The target is a MoaD/ThiS family protein from Chloroflexota.

Target sequence: MAPLHEVWIPPVHRDLTAGEERVQIEAATVGEIVAALDRRFPGMAARLTQGDALRPGIAVAVNGVISTRGLRQRLNEPCEIHFVPAISGGSASSA

Starting minibinder sequence: NRNYSKKELDKIYQKSLEAIQKVQEAMAAGASAEVLERLLKEFNRVLSELQEVLRYVRSYLLQYVAMAMLRVRRRLRAAIARAKAAQ

Co-folded model of the target and the binder:
């Protein structure tokens, strides 16, 4: 059974969720969270993703820590998930 | 030091995201310099509140949101300057 996560809906997307601030979603990856959000709230994947990645300007936090793996981030235990505005051009380049 | 409840932290988190959203929507809509300046004033009030919380609370999420707000503020100030130049 995939872990059950508490997923926080950004205010900008609450028009699609009829104002719901949080939803519970079973998922093994962030990508699965987005797919589940889209099934429940049609249009959510288009808001959060472009192709197979999070849209530029969107980051995901897992238990308060920004993930560098985006949709591929694995979720091996129940987590709090936040989609937040991305900080671009910072010191995050570590290639 | 000051203790913040989870409810209080959730509230400032949501206020901060709402402040970002309002500014980004106004800039995308081509709002006037007057409207953007009003939003900057409100934005600064929320940012100050978040920064005050961060003096007492260790939260990577809130620190990240504060950094995001600072970058949005730079863009907002630039947008205000452009709107004034076009007048």

All structures and binding effects described here come from computation, and none has been measured.

How does changing the binder's tyrosine 64 to arginine alter the way it recognises the target?

Result: Predicted recognition worsens sharply. Tyr64, on the binder's third helix, rests against the target's Ile66, Val84 and Ile87 and hydrogen bonds to the target backbone at Pro85 and Ile87. With arginine, the binder cannot be placed reliably on the target. A flexible, charged side chain is probably a poor substitute for an aromatic ring on this nonpolar patch. The starting design remains the current lead.

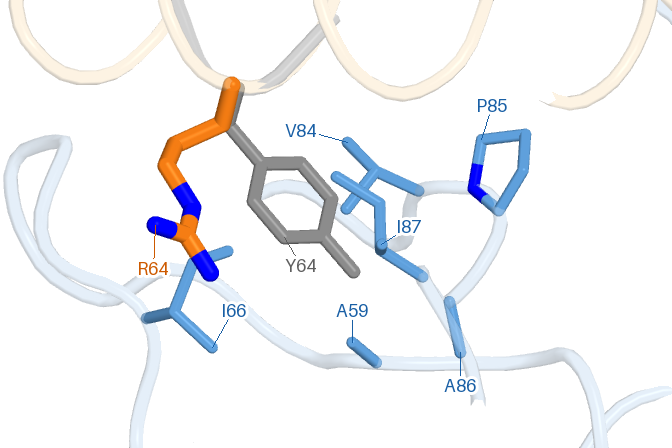
Tyrosine 64 to arginine, laid onto the earlier design's pose, with the old side chain gray, the new one orange and target residues, including Ile66, Val84 and Ile87, blue. These views use one predicted model apiece and draw its polar contacts as dashes; the discussion ignores those that don't recur across predictions.

Would changing glutamate 18 to aspartate, together with tyrosine 64 to arginine, help or hurt the binder's interaction with the target?

Result: The pair is predicted to hurt badly. In the lead, Glu18 on the first helix touches the target's Pro11, but the variant has no dependable bound structure to compare. Since arginine alone already causes a large loss, we cannot tell what the shorter acid contributes. Neither change is kept.

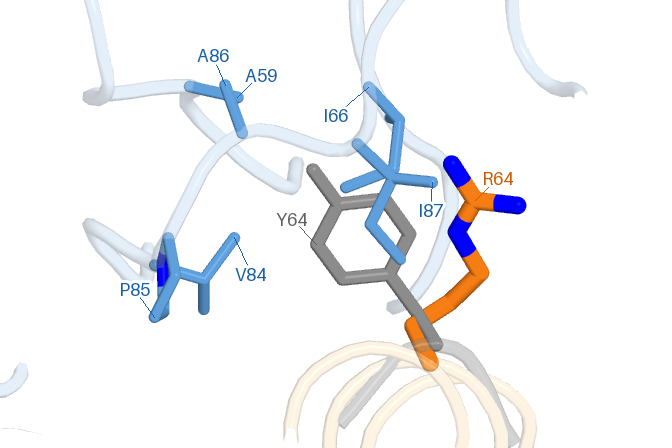
Tyrosine 64 to arginine, shown with the target's Ile66, Val84, Pro85 and Ile87.

Is this binder improved by changing glutamine 14 to aspartate?

Result: It appears so, with a large predicted gain. On the first helix, Gln14 lies against the target's Trp8 and hydrogen bonds to the target's Arg14. Aspartate forms a salt bridge with that arginine, hydrogen bonds to Trp8, and touches both Trp8 and the target's Pro11. Pairing opposite charges plausibly outweighs the drawbacks: the target's negative Glu21 is close by, and the binder's Gln21 loses its hydrogen bond to the target backbone at Val12. This variant becomes the current lead.

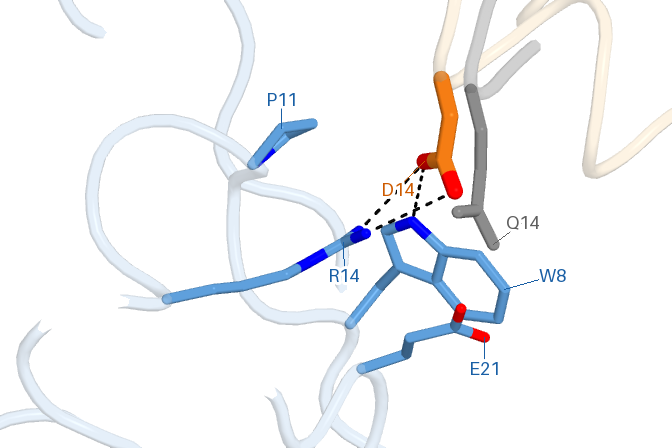
Glutamine 14 to aspartate, with the target's Trp8, Pro11, Arg14 and Glu21.

Does binding rise after changing the binder's leucine 61 to phenylalanine?

Result: No, predicted binding falls steeply. Leu61, on the third helix, sits against the target's His82, and with phenylalanine no trustworthy arrangement of the complex emerges. Both side chains are hydrophobic, so the difficulty may lie in fitting a larger, rigid ring into the space. Leucine stays.

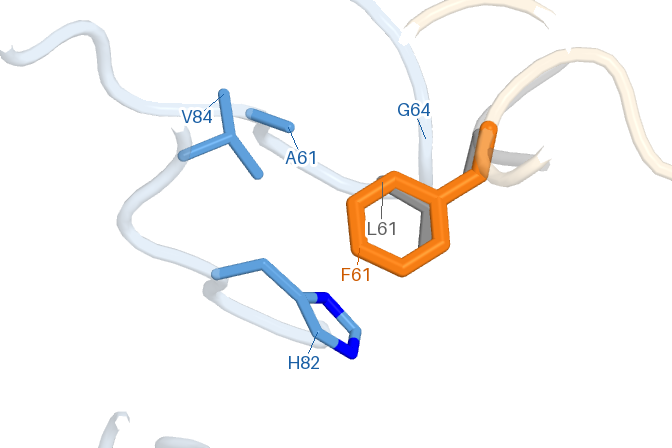
Leucine 61 to phenylalanine, with the target's Ala61, Gly64, His82 and Val84.

After changing glutamine 21 to alanine, does the binder retain, exceed or fall short of the current lead's binding?

Result: It is predicted to exceed it. Gln21, on the first helix, now only leans on the target's Val12, and alanine just grazes that residue. Less contact does not in itself explain a gain. One possibility is that a long polar side chain, once deprived of its hydrogen bond, costs more to hold at the interface than it returns. Ala21 joins Asp14 in the current lead.

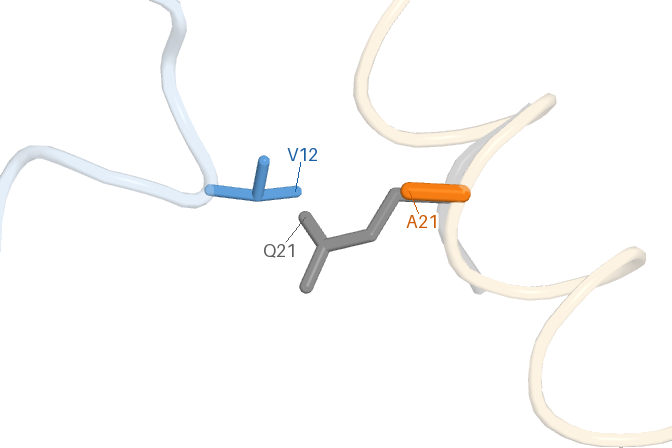
Glutamine 21 to alanine, beside the target's Val12.

Does changing the binder's tyrosine 64 to lysine sacrifice binding strength, preserve it or add to it?

Result: Much of the predicted strength is sacrificed. As with arginine, the modelled binder finds no convincing position on the target. Lysine has a hydrocarbon stem, but this apparently cannot replace a broad ring against the target's Ile66, Val84 and Ile87, and its charged tip would be costly to bury. The lead keeps tyrosine.

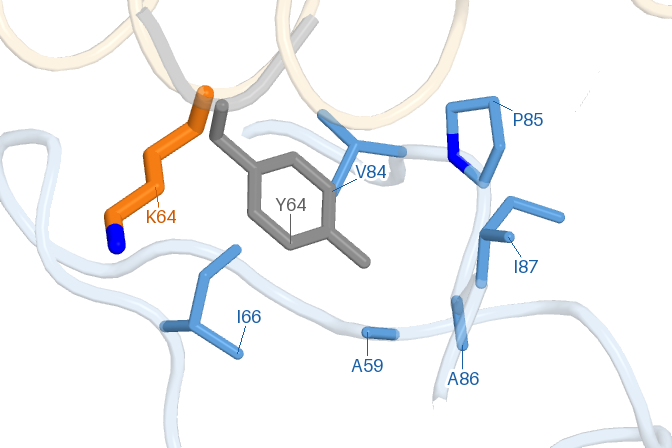
Tyrosine 64 to lysine, with the target's Ile66, Val84, Pro85 and Ile87.

How does changing aspartate 10 to arginine alter the binder's recognition of the target?

Result: Predicted recognition is essentially unchanged. In the current lead, Asp10 on the first helix contacts the target's Trp8 and forms a salt bridge with the target's Arg22. Arginine gives up the bridge but still meets Trp8. Tolerance of a full charge reversal suggests that this particular salt bridge adds little. Asp10 is retained.

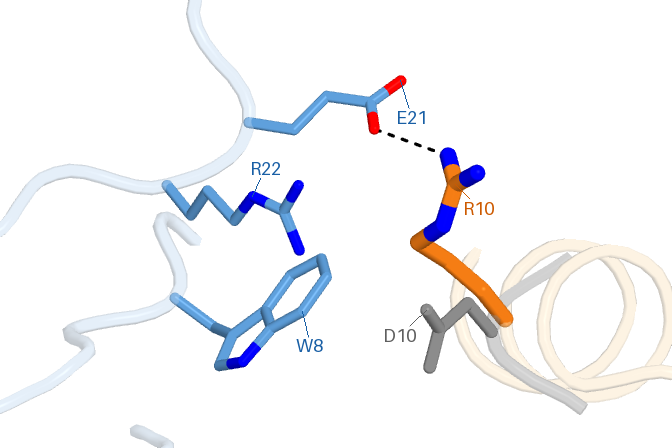
Aspartate 10 to arginine, with the target's Trp8, Glu21 and Arg22.

Would changing the binder's tyrosine 64 to isoleucine help or hurt the interaction?

Result: It hurts the computed interaction severely. Isoleucine still meets the target's Ile66 and Val84, but loses contact with Ile87 and has no hydroxyl to offer the target backbone. Elsewhere, the binder's Ala68 comes against the target's Pro85 while the binder's Ile20 leaves it. Hydrophobic character alone seems insufficient without tyrosine's reach and hydrogen bonding. The change is set aside.

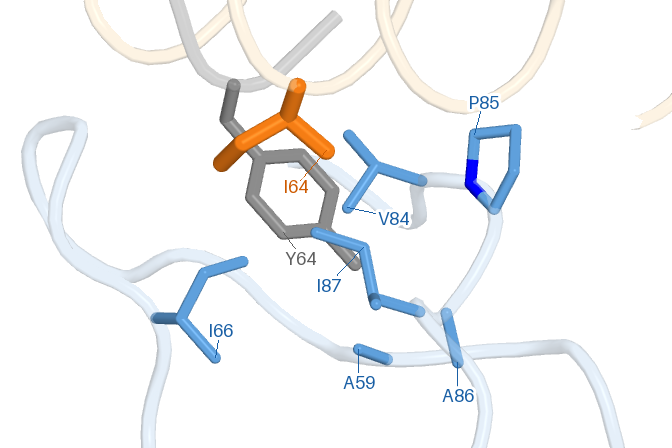
Tyrosine 64 to isoleucine, with the target's Ile66, Val84, Pro85 and Ile87.

Is this binder improved by changing tyrosine 60 to proline and arginine 71 to asparagine in the same step?

Result: It appears so, as predicted binding improves. Both positions lie on the third helix. Residue 60 only brushes the target's Gly64, whether it is tyrosine or proline. Asn71 keeps arginine's contact with the target's Ile87 but loses the hydrogen bond to that residue's backbone. These contacts do not explain the gain, and proline usually strains a helix. Neither change can be credited separately, and both pass into the current lead.

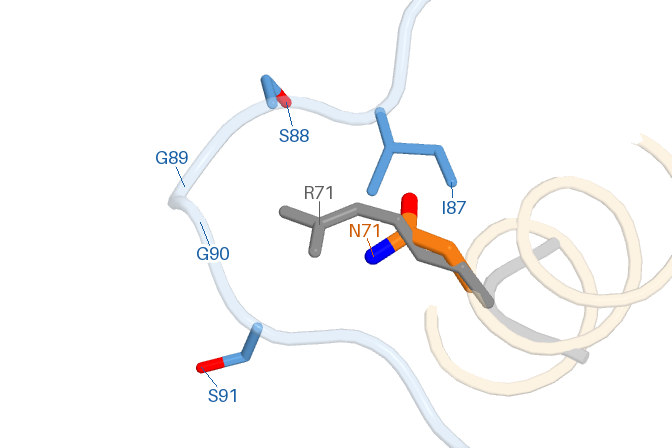
Arginine 71 to asparagine, with the target's Ile87 through Ser91.

In this updated binder, does binding rise after changing tyrosine 64 to isoleucine?

Result: No, computed binding falls, though less steeply than in the earlier step. Isoleucine again reaches the target's Ile66 and Val84 while giving up Ile87 and the backbone hydrogen bonds. This time the binder's Ala68 also loses its contact with Ile87. The surrounding sequence seems to affect the size of the penalty, but tyrosine is still preferred and stays.

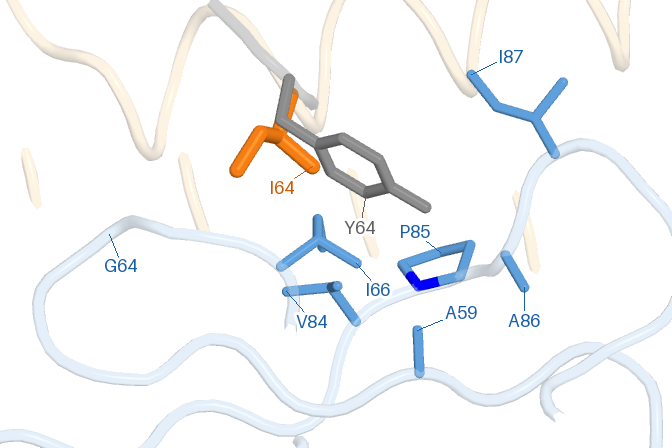
Tyrosine 64 to isoleucine, with the target's Gly64, Ile66, Val84, Pro85 and Ile87.

With a change of arginine 75 to asparagine, does the binder match, exceed or fall short of the current lead?

Result: It roughly matches the lead's predicted binding. Arg75, farther along the third helix, hydrogen bonds to Ser88 in a target loop, whereas asparagine makes no lasting contact. That bond may be worth little because water can satisfy the same groups. The lead keeps Arg75.

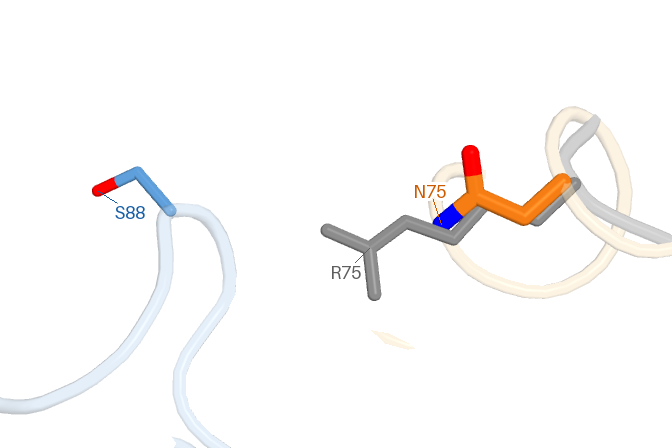
Arginine 75 to asparagine, with the target's Ser88.

Is binding strength sacrificed, preserved or improved by changing the binder's tyrosine 64 to glutamine?

Result: Predicted strength is sacrificed, and heavily. Glutamine still touches the target's Ile66, Val84 and Ile87 and bonds to the backbone of Pro85, but the hydrogen bond to Ile87 is gone.

The rest of the interface shifts too. The binder's Tyr13 gains a hydrogen bond to the target backbone at Phe83, and the binder's Leu61 settles against the target's Gly64 with a bond between their backbones. Meanwhile the binder's Tyr13, Ile20 and Ala68 lose their respective contacts with the target's Val84, Pro85 and Ile87. The new polar bonds apparently cannot make up for the missing ring and the lost packing. Tyr64 remains.

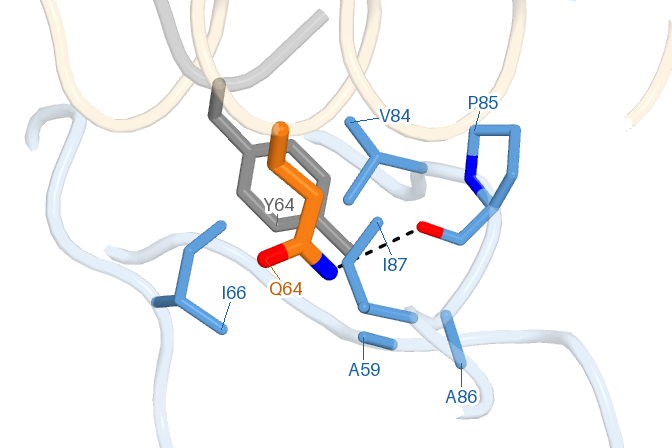
Tyrosine 64 to glutamine, with the target's Ile66, Val84, Pro85 and Ile87.

How does changing the binder's leucine 70 to isoleucine alter recognition?

Result: Modelled recognition stays about the same. Although position 70 is on the third helix, neither side chain engages the target consistently. Exchanging similar hydrophobic residues there would be expected to matter little, and the lead is unchanged.

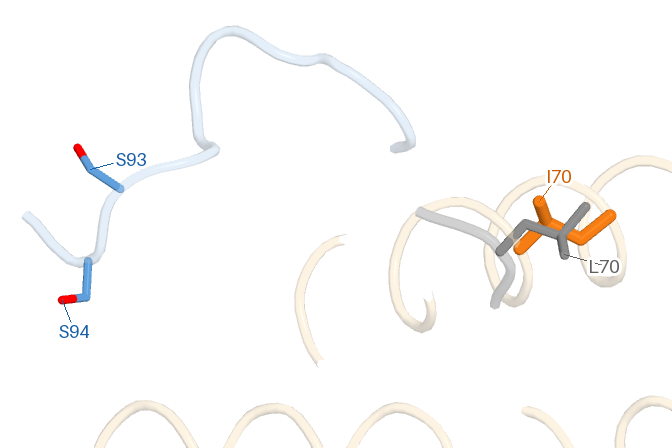
Leucine 70 to isoleucine, with the target's Ser93 and Ser94.

Would changing the binder's asparagine 71 to histidine help or hurt?

Result: Neither, really, according to the prediction. Histidine lies against the target's Ile87 just as asparagine does, and its ring finds no additional partner. Either polar side chain seems adequate for this contact, so Asn71 carries on.

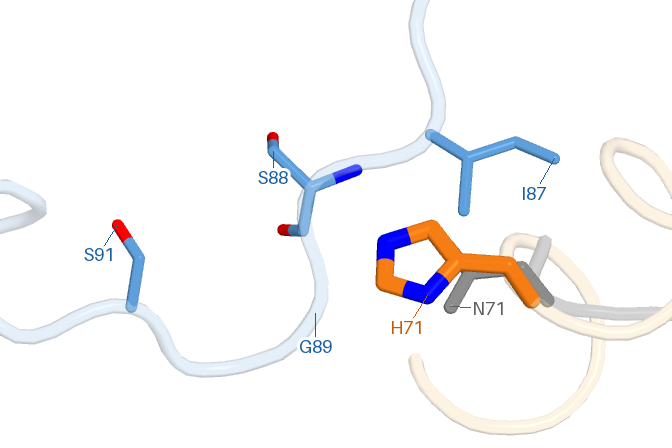
Asparagine 71 to histidine, with the target's Ile87, Ser88, Gly89 and Ser91.

Is this binder improved by changing aspartate 14 to leucine?

Result: It appears not, since predicted binding worsens. In the current lead, Asp14 touches the target's Pro11 and pairs with the target's Arg14. Leucine fits against the target's Trp8 and Pro11 and removes the like charge near its Glu21, but it cannot form a salt bridge. Aspartate has now outperformed both a neutral polar residue and a hydrophobic one, which points to the charge pair as its advantage. Asp14 stays.

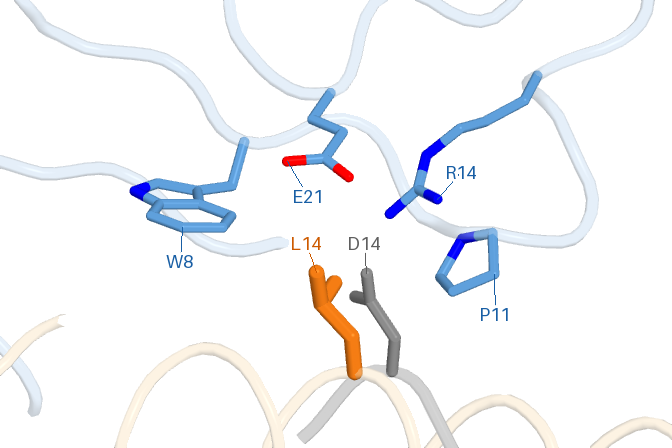
Aspartate 14 to leucine, with the target's Trp8, Pro11, Arg14 and Glu21.

Does binding rise after changing the binder's methionine 67 to glutamine?

Result: No, predicted binding stays flat. In the current lead, Met67 on the third helix makes only glancing contact with the target's Ile87, and glutamine does the same. So slight a contact probably makes the added polarity unimportant. Methionine is kept.

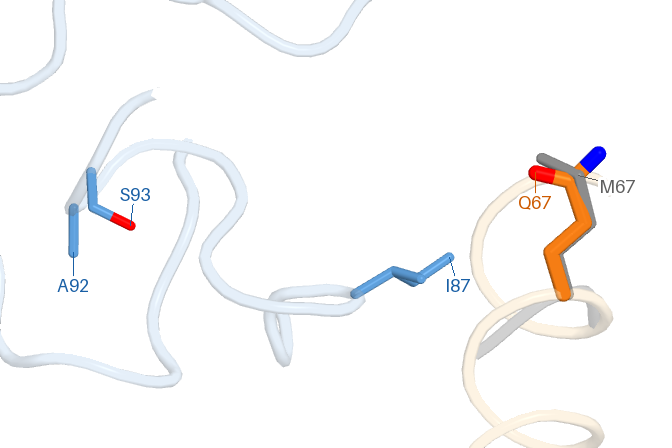
Methionine 67 to glutamine, with the target's Ile87, Ala92 and Ser93.

After changing arginine 75 to valine, does the binder retain, exceed or fall short of the current lead's binding?

Result: It is expected to retain it. Valine loses the hydrogen bond to the target's Ser88 and finds no stable contact in its place. Together with the asparagine variant, this suggests that the bond is dispensable. With nothing gained, the lead stands.

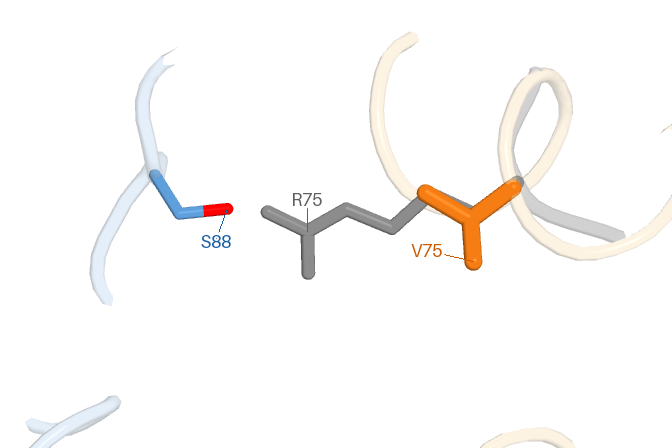
Arginine 75 to valine, with the target's Ser88.

The best design overall carries glutamine 14 to aspartate, glutamine 21 to alanine, tyrosine 60 to proline and arginine 71 to asparagine. It is predicted to bind far better than the starting design, and its interface is modelled with confidence.

Final sequence: NRNYSKKELDKIYDKSLEAIAKVQEAMAAGASAEVLERLLKEFNRVLSELQEVLRYVRSPLLQYVAMAMLNVRRRLRAAIARAKAAQ

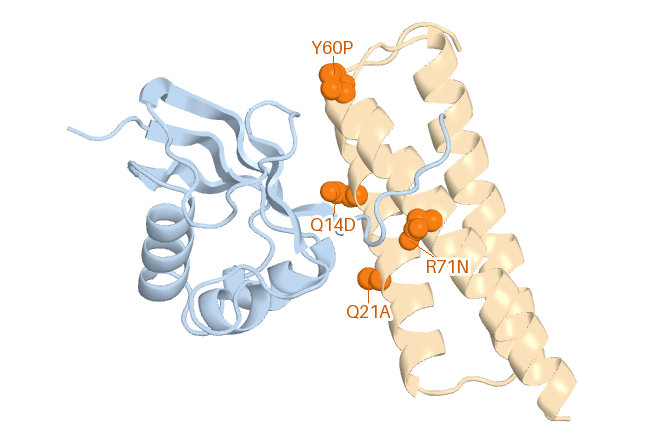
The whole final complex, with the target pale blue, the binder pale orange and the side chains that differ from the start as orange spheres.

What, then, does this target want from a binder? Above all, the predictions favor tyrosine at binder position 64, where it covers the target's Ile66, Val84 and Ile87 and hydrogen bonds to the target backbone. They also favor aspartate at binder position 14, facing the target's Arg14, leucine at 61 against the target's His82, and a small alanine at 21 near the target's Val12. The binder's Tyr13, Leu17 and Ile20 add packing across the target's His82, Val84, Pro11 and Pro85, although no step tests them directly.

The binder's Pro60 and Asn71 are favored as a pair, with histidine serving about as well at 71, and positions 10, 67, 70 and 75 tolerate the substitutions tried. The predictions argue against arginine, lysine, isoleucine or glutamine at binder position 64, against the bulk of phenylalanine at 61, and against giving up the negative charge at 14.